A loop serine, lying where enzymes of this fold usually carry their nucleophile, was the most distinctive residue of the site on the target, a dienelactone hydrolase domain-containing protein from Campylobacterales.

Target sequence: MKILVLTDIFGKVYLSNELINFTSNLNILDPYEDEKLFFLDEQEAYESFIKKCGHEKYFEKALNICKKENIDVILGFSAGGTVAWRLASLHLHNLKKVICFYPSLIRKYLQLEPKVNTNIFFAKYEKCFDTKQISNILLEKENIKVEISIYNHGFMNKKSKNYNNIAFENYLEKLKKMVFNI

Starting minibinder, 91 residues: DKEFEKQVDKLSKKMIKKYEKLVPIEKLTPVELIEYFTKLFLGDNKEFIEKVMDMVADTTSDLYETFKFILRQIAKYGLENGIDVGEKVLN

Co-folded model of the target and the binder:
């Protein structure tokens, strides 16, 4: 079981050890590749993300990995969650499941139809869209399950001020069951 | 480059100081802030509004930090495109 993890704008430097060690066969893609970048705040992180990568290039990088490797599961967070959502709509060989945490730009891609089993875990509130309204739209589609959490955007990332340790532990266990049928 | 980012910082700080007292930030949504300040400085620029909405969507910042972020993006856009955003700050 090979898992592709798509980080948020903070990159893989800020991933927890529990997520990095989730499985022995894990590939992590972030916007910054071989650079180790440390950010003072979210503004610096976002500006670096746009300058060094951007949303379309991030999607292109992830797609290239999926074309070259046998990826079974895609797991994405925020910006990476939107990339994961977009990849779910393609007929990618070997892909069996997509998991999106608080996909930040999903409002722009509501027309897409997932071709594999896709789970979306929304934050309680989003600044730019009504999560209940968007969830209702998504639930009309095949291959999809949607859950609105009680946690704020970024609850899975220790760099986020919205990080929640209970949420992280609970969703990490849920991820294990979803991926390994445990 | 670093000189450009320095100019963006300087201009955005002036914008923040002026408008943080003039606009009731706490009574507006992030979308309303984006639309209000874009119209004020850049006119009816739907492409810019959508771009900044994308930026805001990727962050967890509170409303005041979002306000500062919006003004920085406007300052950057103005400098990149030769738009005199500073005229509105001075007047």
């Amino acid at each position: 079981m090979k898992i592709l993890v798509l980080t948020d704008i903070f990159g893989k430097v800020y991933l927890s050890n529990e997520l990095i060690n989730f499985t022995s066969n894990l590939n992590i893609l972030d916007p910054y590749e071989d650079e180790k970048l440390f950010f003072l705040d979210e503004q610096e992180a976002y500006e670096s993300f746009i300058k060094k990568c951007g949303h379309e290039k991030y999607f292109e990088k992830a797609l290239n990995i999926c074309k070259k490797e046998n990826i079974d599961v895609i797991l994405g967070f925020s910006a990476g969650g939107t990339v994961a959502w977009r990849l779910a709509s393609l007929h990618l060989h070997n892909l069996k499941k997509v998991i999106c945490f608080y996909p930040s730009l999903i409002r722009k891609y509501l027309q897409l139809e997932p071709k594999v089993n896709t789970n979306i875990f929304f934050a309680k509130y989003e600044k730019c869209f009504d999560t209940k309204q968007i969830s209702n739209i998504l639930l009309e589609k095949e291959n999809i399950k949607v859950e609105i959490s009680i946690y704020n955007h970024g609850f899975m990332n220790k760099k986020s001020k919205n990080y929640n340790n209970i949420a992280f532990e609970n969703y990490l266990e849920k991820l294990k069951k979803m991926v390994f049928n445990i | 480059d670093k000189e450009f980012e320095k100019q963006v910082d300087k201009l955005s700080k002036k914008m923040i100081k002026k408008y943080e007292k003039l606009v009731p930030i706490e009574k507006l949504t992030p979308v309303e802030l984006i639309e209000y300040f874009t119209k004020l400085f850049l006119g009816d620029n739907k492409e810019f509004i959508e771009k900044v909405m994308d930026m805001v969507a990727d962050t967890t910042s509170d409303l005041y930090e979002t306000f500062k972020f919006i003004l920085r993006q406007i300052a950057k856009y103005g400098l990149e495109n030769g738009i005199d955003v500073g005229e509105k700050v001075l007047n």

All structures and binding changes were computed from modelled interfaces, and none was measured. Each trial made one substitution in the baseline, the best binder up to that point.

## Trial 1: Asp54 to Ala

With Asp54 to Ala included in helix 3, the binder was predicted to underperform the baseline. Neither version could be placed reliably on the target, so contacts offered no explanation. Asp54 was retained.

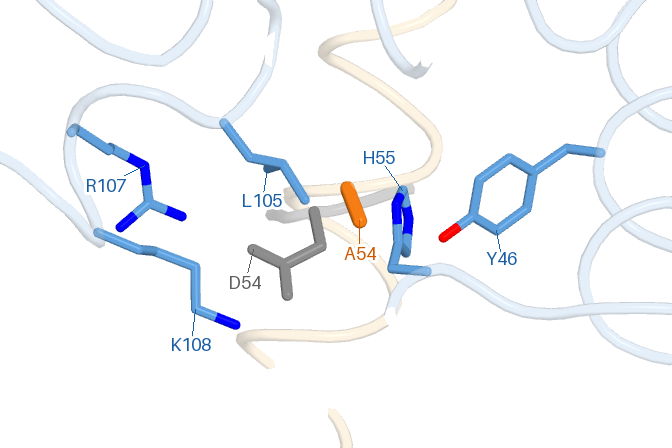
Asp54 to Ala, with the old side chain in gray, the new one in orange, and target residues including Leu105, Arg107 and Lys108 in blue. Only one of the repeated predictions is pictured each time, with dashes for its possible hydrogen bonds; the description keeps to bonds found in a majority of the models.

## Trial 2: Arg72 to Lys

Relative to the baseline, Arg72 to Lys in helix 4 made the predicted interaction neither stronger nor weaker. The baseline had no dependable binding geometry, and the lysine, which preserved the positive charge, only grazed target Gln43. Arg72 stayed.

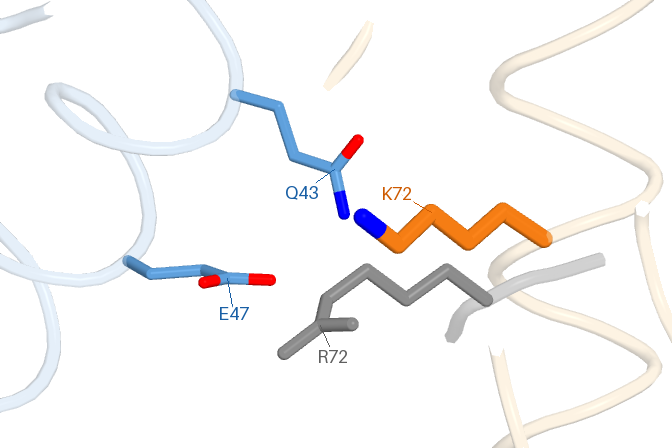
Arg72 to Lys, shown with target Gln43 and Glu47.

## Trial 3: Lys51 to Tyr

Here Lys51 to Tyr in helix 3 was examined, and predicted binding was greatly enhanced. The binder's placement had been uncertain, but Tyr51 now rested against target Tyr46 and Ile50. An aromatic ring probably suited this hydrophobic patch better than a flexible, charged lysine. The substitution was carried forward.

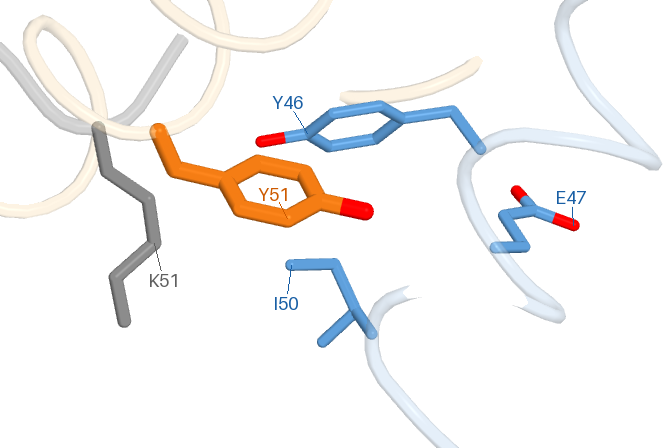
Lys51 to Tyr, shown with target Tyr46, Glu47 and Ile50.

## Trial 4: Asp58 to Glu

As long as helix 3 included Asp58 to Glu, the binder was predicted to outbind the baseline by a wide margin. Both acids touched target Ile9 and Tyr46 and hydrogen-bonded to Ser78, Ser104 and the Ala79 backbone. Glutamate gave up a hydrogen bond to target His55 but packed against His55 and Ala79, suggesting that its extra methylene filled the pocket better. Glu58 joined the baseline.

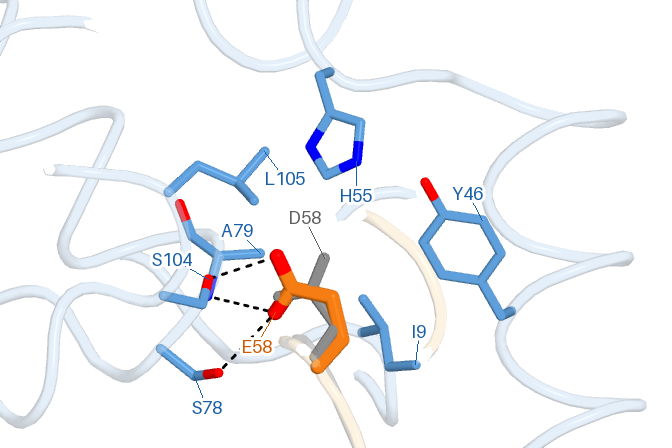
Asp58 to Glu, shown with target Ile9, Tyr46, His55, Ser78, Ala79 and Ser104.

## Trial 5: Thr60 to Asp

Compared with the baseline, Thr60 to Asp in the loop after helix 3 weakened the modelled interaction. Threonine had hydrogen-bonded to target Glu42 and lain against Lys161 and Asn162. Aspartate reached target His153 and Ser160 but put a negative charge beside Glu42, and repulsion likely outweighed the new contacts. Thr60 was kept.

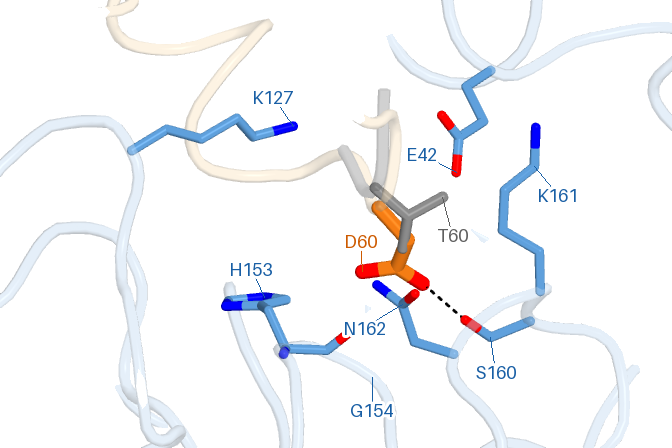
Thr60 to Asp, shown with target Glu42, His153, Ser160, Lys161 and Asn162.

## Trial 6: Met53 to Phe

This trial examined Met53 to Phe in helix 3, which diminished predicted binding. Either side chain touched target Cys128, and binder Ala57 gained a contact there too, so the contacts did not explain the decline. Met53 remained.

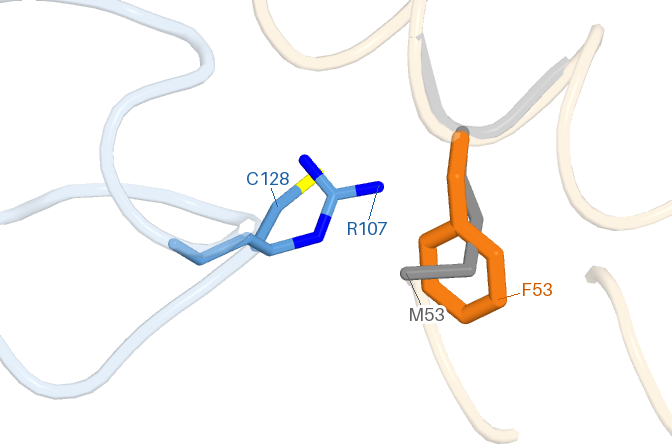
Met53 to Phe, shown with target Arg107 and Cys128.

## Trial 7: Met55 to Gln

With Met55 to Gln in helix 3, the binder was expected to fall far below the baseline. Methionine had covered target Gln43 and Tyr46, whereas glutamine met only Tyr46. Binder Tyr51 also lost target Tyr46, and binder Gln73 lost its hydrogen bond to target Glu47, although binder Val31 gained target Cys128. The polar amide probably unsettled a hydrophobic cluster, and it was not kept.

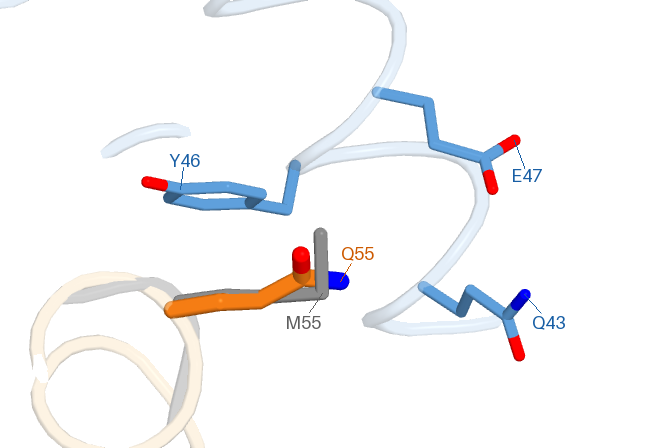
Met55 to Gln, shown with target Gln43, Tyr46 and Glu47.

## Trial 8: Asp54 to Leu

Relative to the baseline, Asp54 to Leu in helix 3 made the computed interaction much weaker. Leucine still touched target Leu105 but forfeited the salt bridges to Arg107 and Lys108, and binder Glu50, Met53 and Glu65 lost contacts as well. Together with the alanine result, this implied a need for negative charge here. Asp54 stayed.

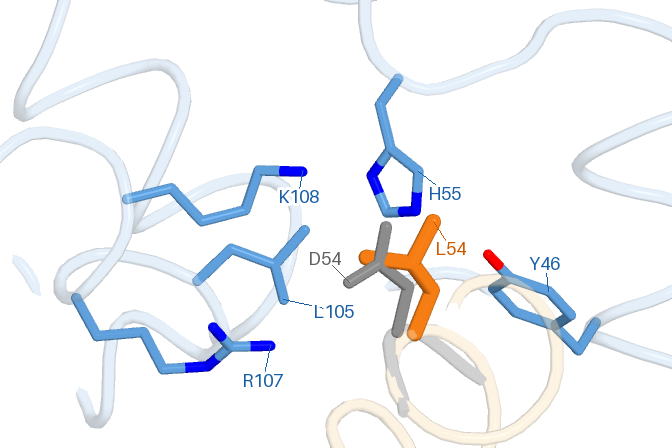
Asp54 to Leu, shown with target Leu105, Arg107 and Lys108.

## Trial 9: Gln73 to Ser

Here Gln73 to Ser in helix 4 was examined, and modelled binding was enhanced. The position's hydrogen bond moved from target Glu47 to Gln43, which also bonded to the backbone of binder Phe69. The smaller side chain may have let the helix settle against Gln43. Ser73 was carried forward.

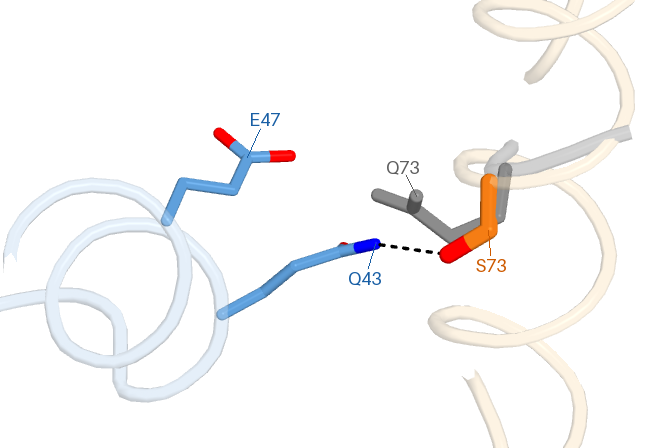
Gln73 to Ser, shown with target Gln43 and Glu47.

## Trial 10: Glu50 to Tyr

With Glu50 to Tyr included in helix 3, the binder was predicted to track the baseline closely. Glutamate had leaned on target Lys108 and formed a salt bridge with it, while tyrosine found no lasting partner. That bridge therefore seemed dispensable, though Glu50 was retained.

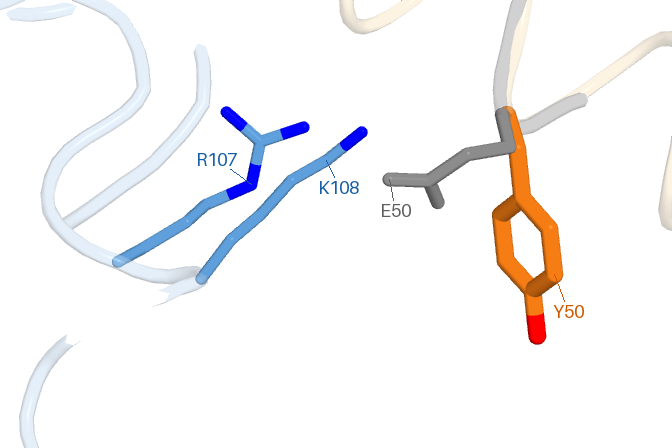
Glu50 to Tyr, shown with target Arg107 and Lys108.

## Trial 11: Thr60 to Ser

Against the baseline, Thr60 to Ser in the loop left the predicted interaction about as strong. Serine gave up target Lys161 and the side-chain bond to Glu42, but added hydrogen bonds with Ser160, Asn162 and the His153 backbone. Aspartate had shifted similarly, which pointed to its charge as the earlier problem. Thr60 stayed.

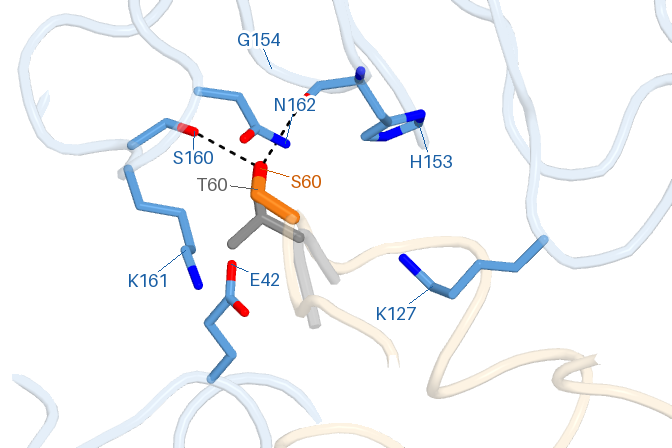
Thr60 to Ser, shown with target Glu42, His153, Ser160, Lys161 and Asn162.

## Trial 12: Glu50 to Asp

This trial examined Glu50 to Asp in helix 3, and computed binding was essentially unaffected. The shorter acid kept the salt bridge to target Lys108 without lying against it, while binder Val56 and Ala57 gained contact with target Cys128. The substitution was not adopted.

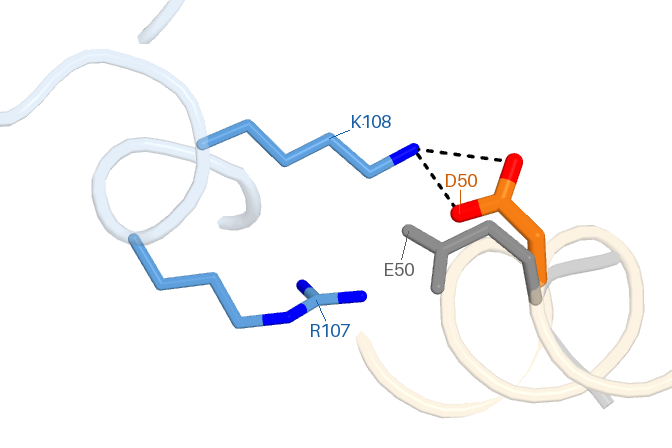
Glu50 to Asp, shown with target Arg107 and Lys108.

## Trial 13: Glu50 to Leu

Carrying Glu50 to Leu, the binder was expected to stay level with the baseline. Leucine lost the pairing with target Lys108 and made no persistent contact. The bridge perhaps added little because binder Asp54 already engaged that lysine. Glu50 remained.

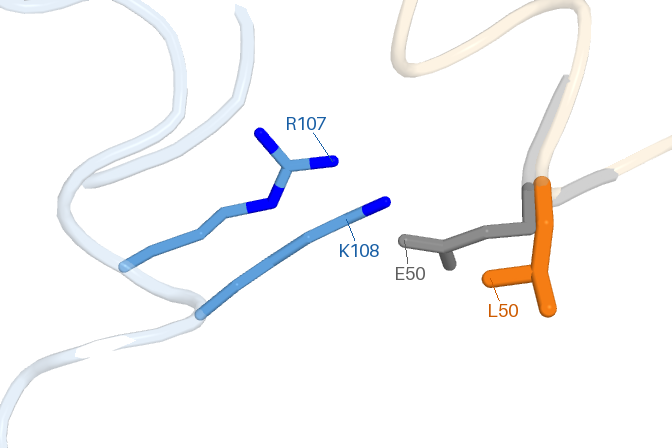
Glu50 to Leu, shown with target Arg107 and Lys108.

## Trial 14: Arg72 to Asn

Relative to the baseline, Arg72 to Asn in helix 4 neither strengthened nor weakened the modelled interaction. Both residues touched target Gln43, and asparagine traded a salt bridge with target Glu47 for a hydrogen bond to Gln43. As with lysine, the position appeared tolerant. Arg72 was kept.

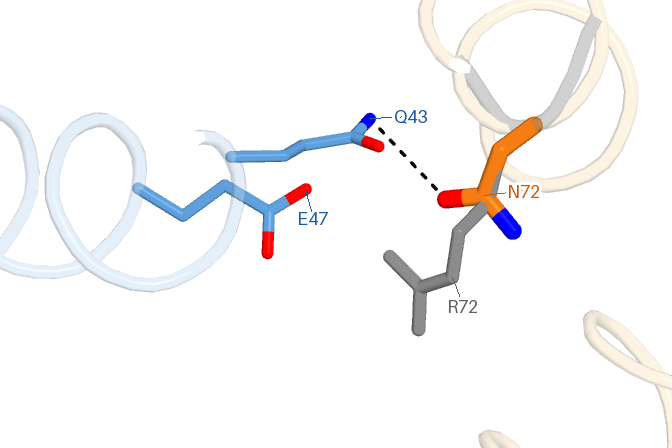
Arg72 to Asn, shown with target Gln43 and Glu47.

## Trial 15: Thr59 to His

Here Thr59 to His in the loop was examined, and predicted binding was diminished. Histidine preserved the contacts with target Glu42 and Lys127 and added a bond to the Glu42 backbone. Despite other gains nearby, binder Val56 lost its backbone bond to target Lys127, and binder Thr60 lost target Lys161. The bulkier ring may have displaced the loop. Thr59 stayed.

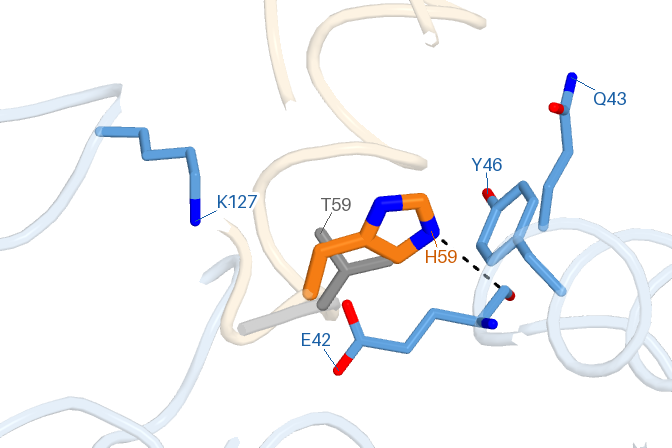
Thr59 to His, shown with target Glu42, Gln43, Tyr46 and Lys127.

## Trial 16: Glu58 to Thr

As long as helix 3 included Glu58 to Thr, the binder was predicted to trail the baseline. Threonine held on to target Ile9, Tyr46 and Ser104 but lost His55, Ser78 and Ala79. Like aspartate, it was probably too short to fill the pocket, and it also lacked the carboxylate. Glu58 was retained.

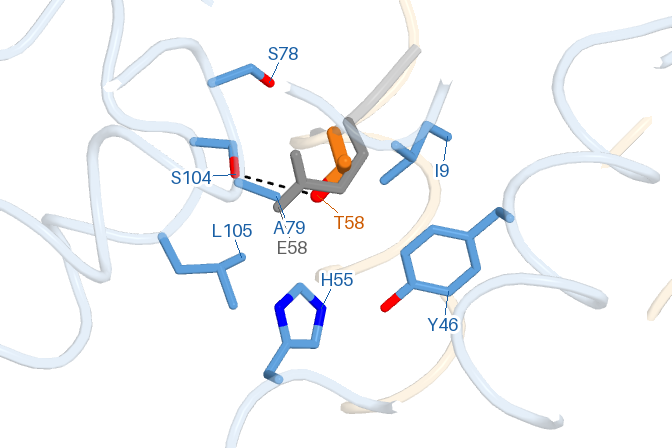
Glu58 to Thr, shown with target Ile9, Tyr46, His55, Ser78, Ala79 and Ser104.

## Trial 17: Glu65 to Gln

Compared with the baseline, Glu65 to Gln in helix 4 made no clear difference to the computed interaction. The salt bridge to target Lys161 disappeared, and glutamine had no stable partner. Either the bridge mattered little, or a new backbone bond from binder Ser61 to target Glu42 compensated. Glu65 remained.

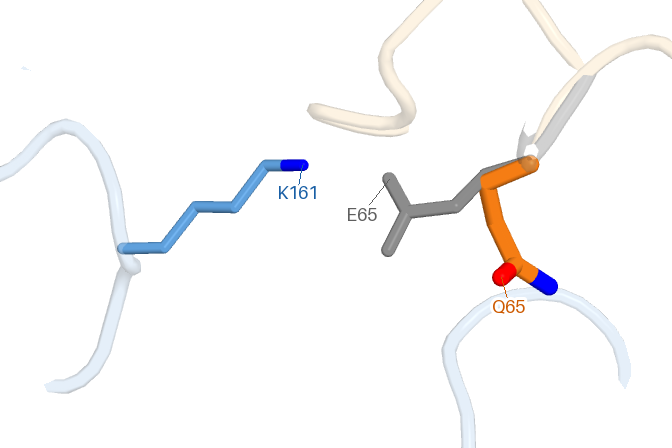
Glu65 to Gln, shown with target Lys161.

## Trial 18: Ala57 to Tyr

This trial examined Ala57 to Tyr in helix 3, which sharply diminished predicted binding. Alanine had sat against target Ser104, whereas the tyrosine variant could not be positioned with any certainty. The ring probably had no room, and Ala57 was kept.

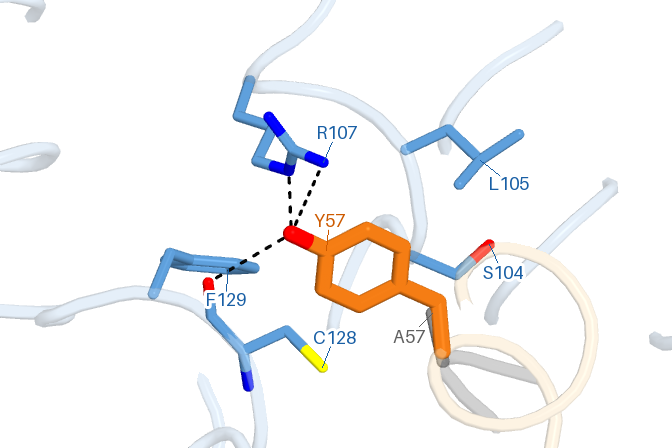
Ala57 to Tyr, shown with target Ser104, Leu105, Arg107, Cys128 and Phe129.

## Overall best design and target preferences

The best design combined Lys51 to Tyr, Asp58 to Glu and Gln73 to Ser. It had a confidently modelled interface and was predicted to bind far better than the start.

Final sequence: DKEFEKQVDKLSKKMIKKYEKLVPIEKLTPVELIEYFTKLFLGDNKEFIEYVMDMVAETTSDLYETFKFILRSIAKYGLENGIDVGEKVLN

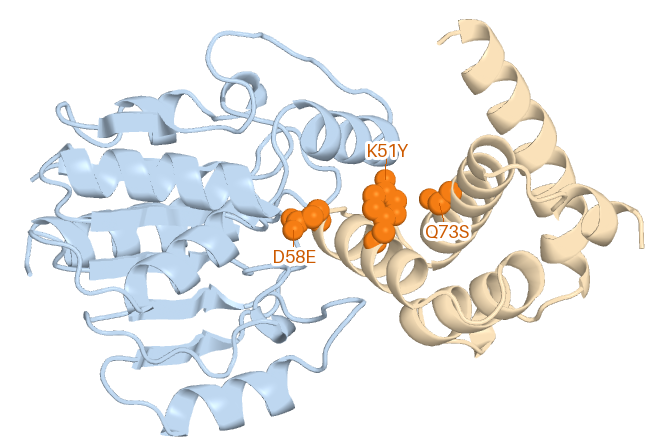
The final complex, with the target in pale blue, the binder in pale orange and the side chains that differ from the start as orange spheres.

The predictions favored an interface carried by binder helix 3. Position 58 did best with a long acid reaching target Ser78, Ala79 and Ser104, and position 54 with an acid facing target Arg107 and Lys108. An aromatic ring at 51 and a nonpolar methionine at 55 suited the surface around target Tyr46, while 57 favored a small side chain. Small hydroxyl-bearing residues were preferred at 59 and 60, beside target Glu42, and at 73, beside target Gln43. Binder positions 50, 65 and 72 tolerated the loss of their salt bridges individually.

The predictions disfavored removing the binder's charge at 54, shortening 58, placing a polar amide at 55 or an acid at 60, and introducing rings at 53, 59 and especially 57.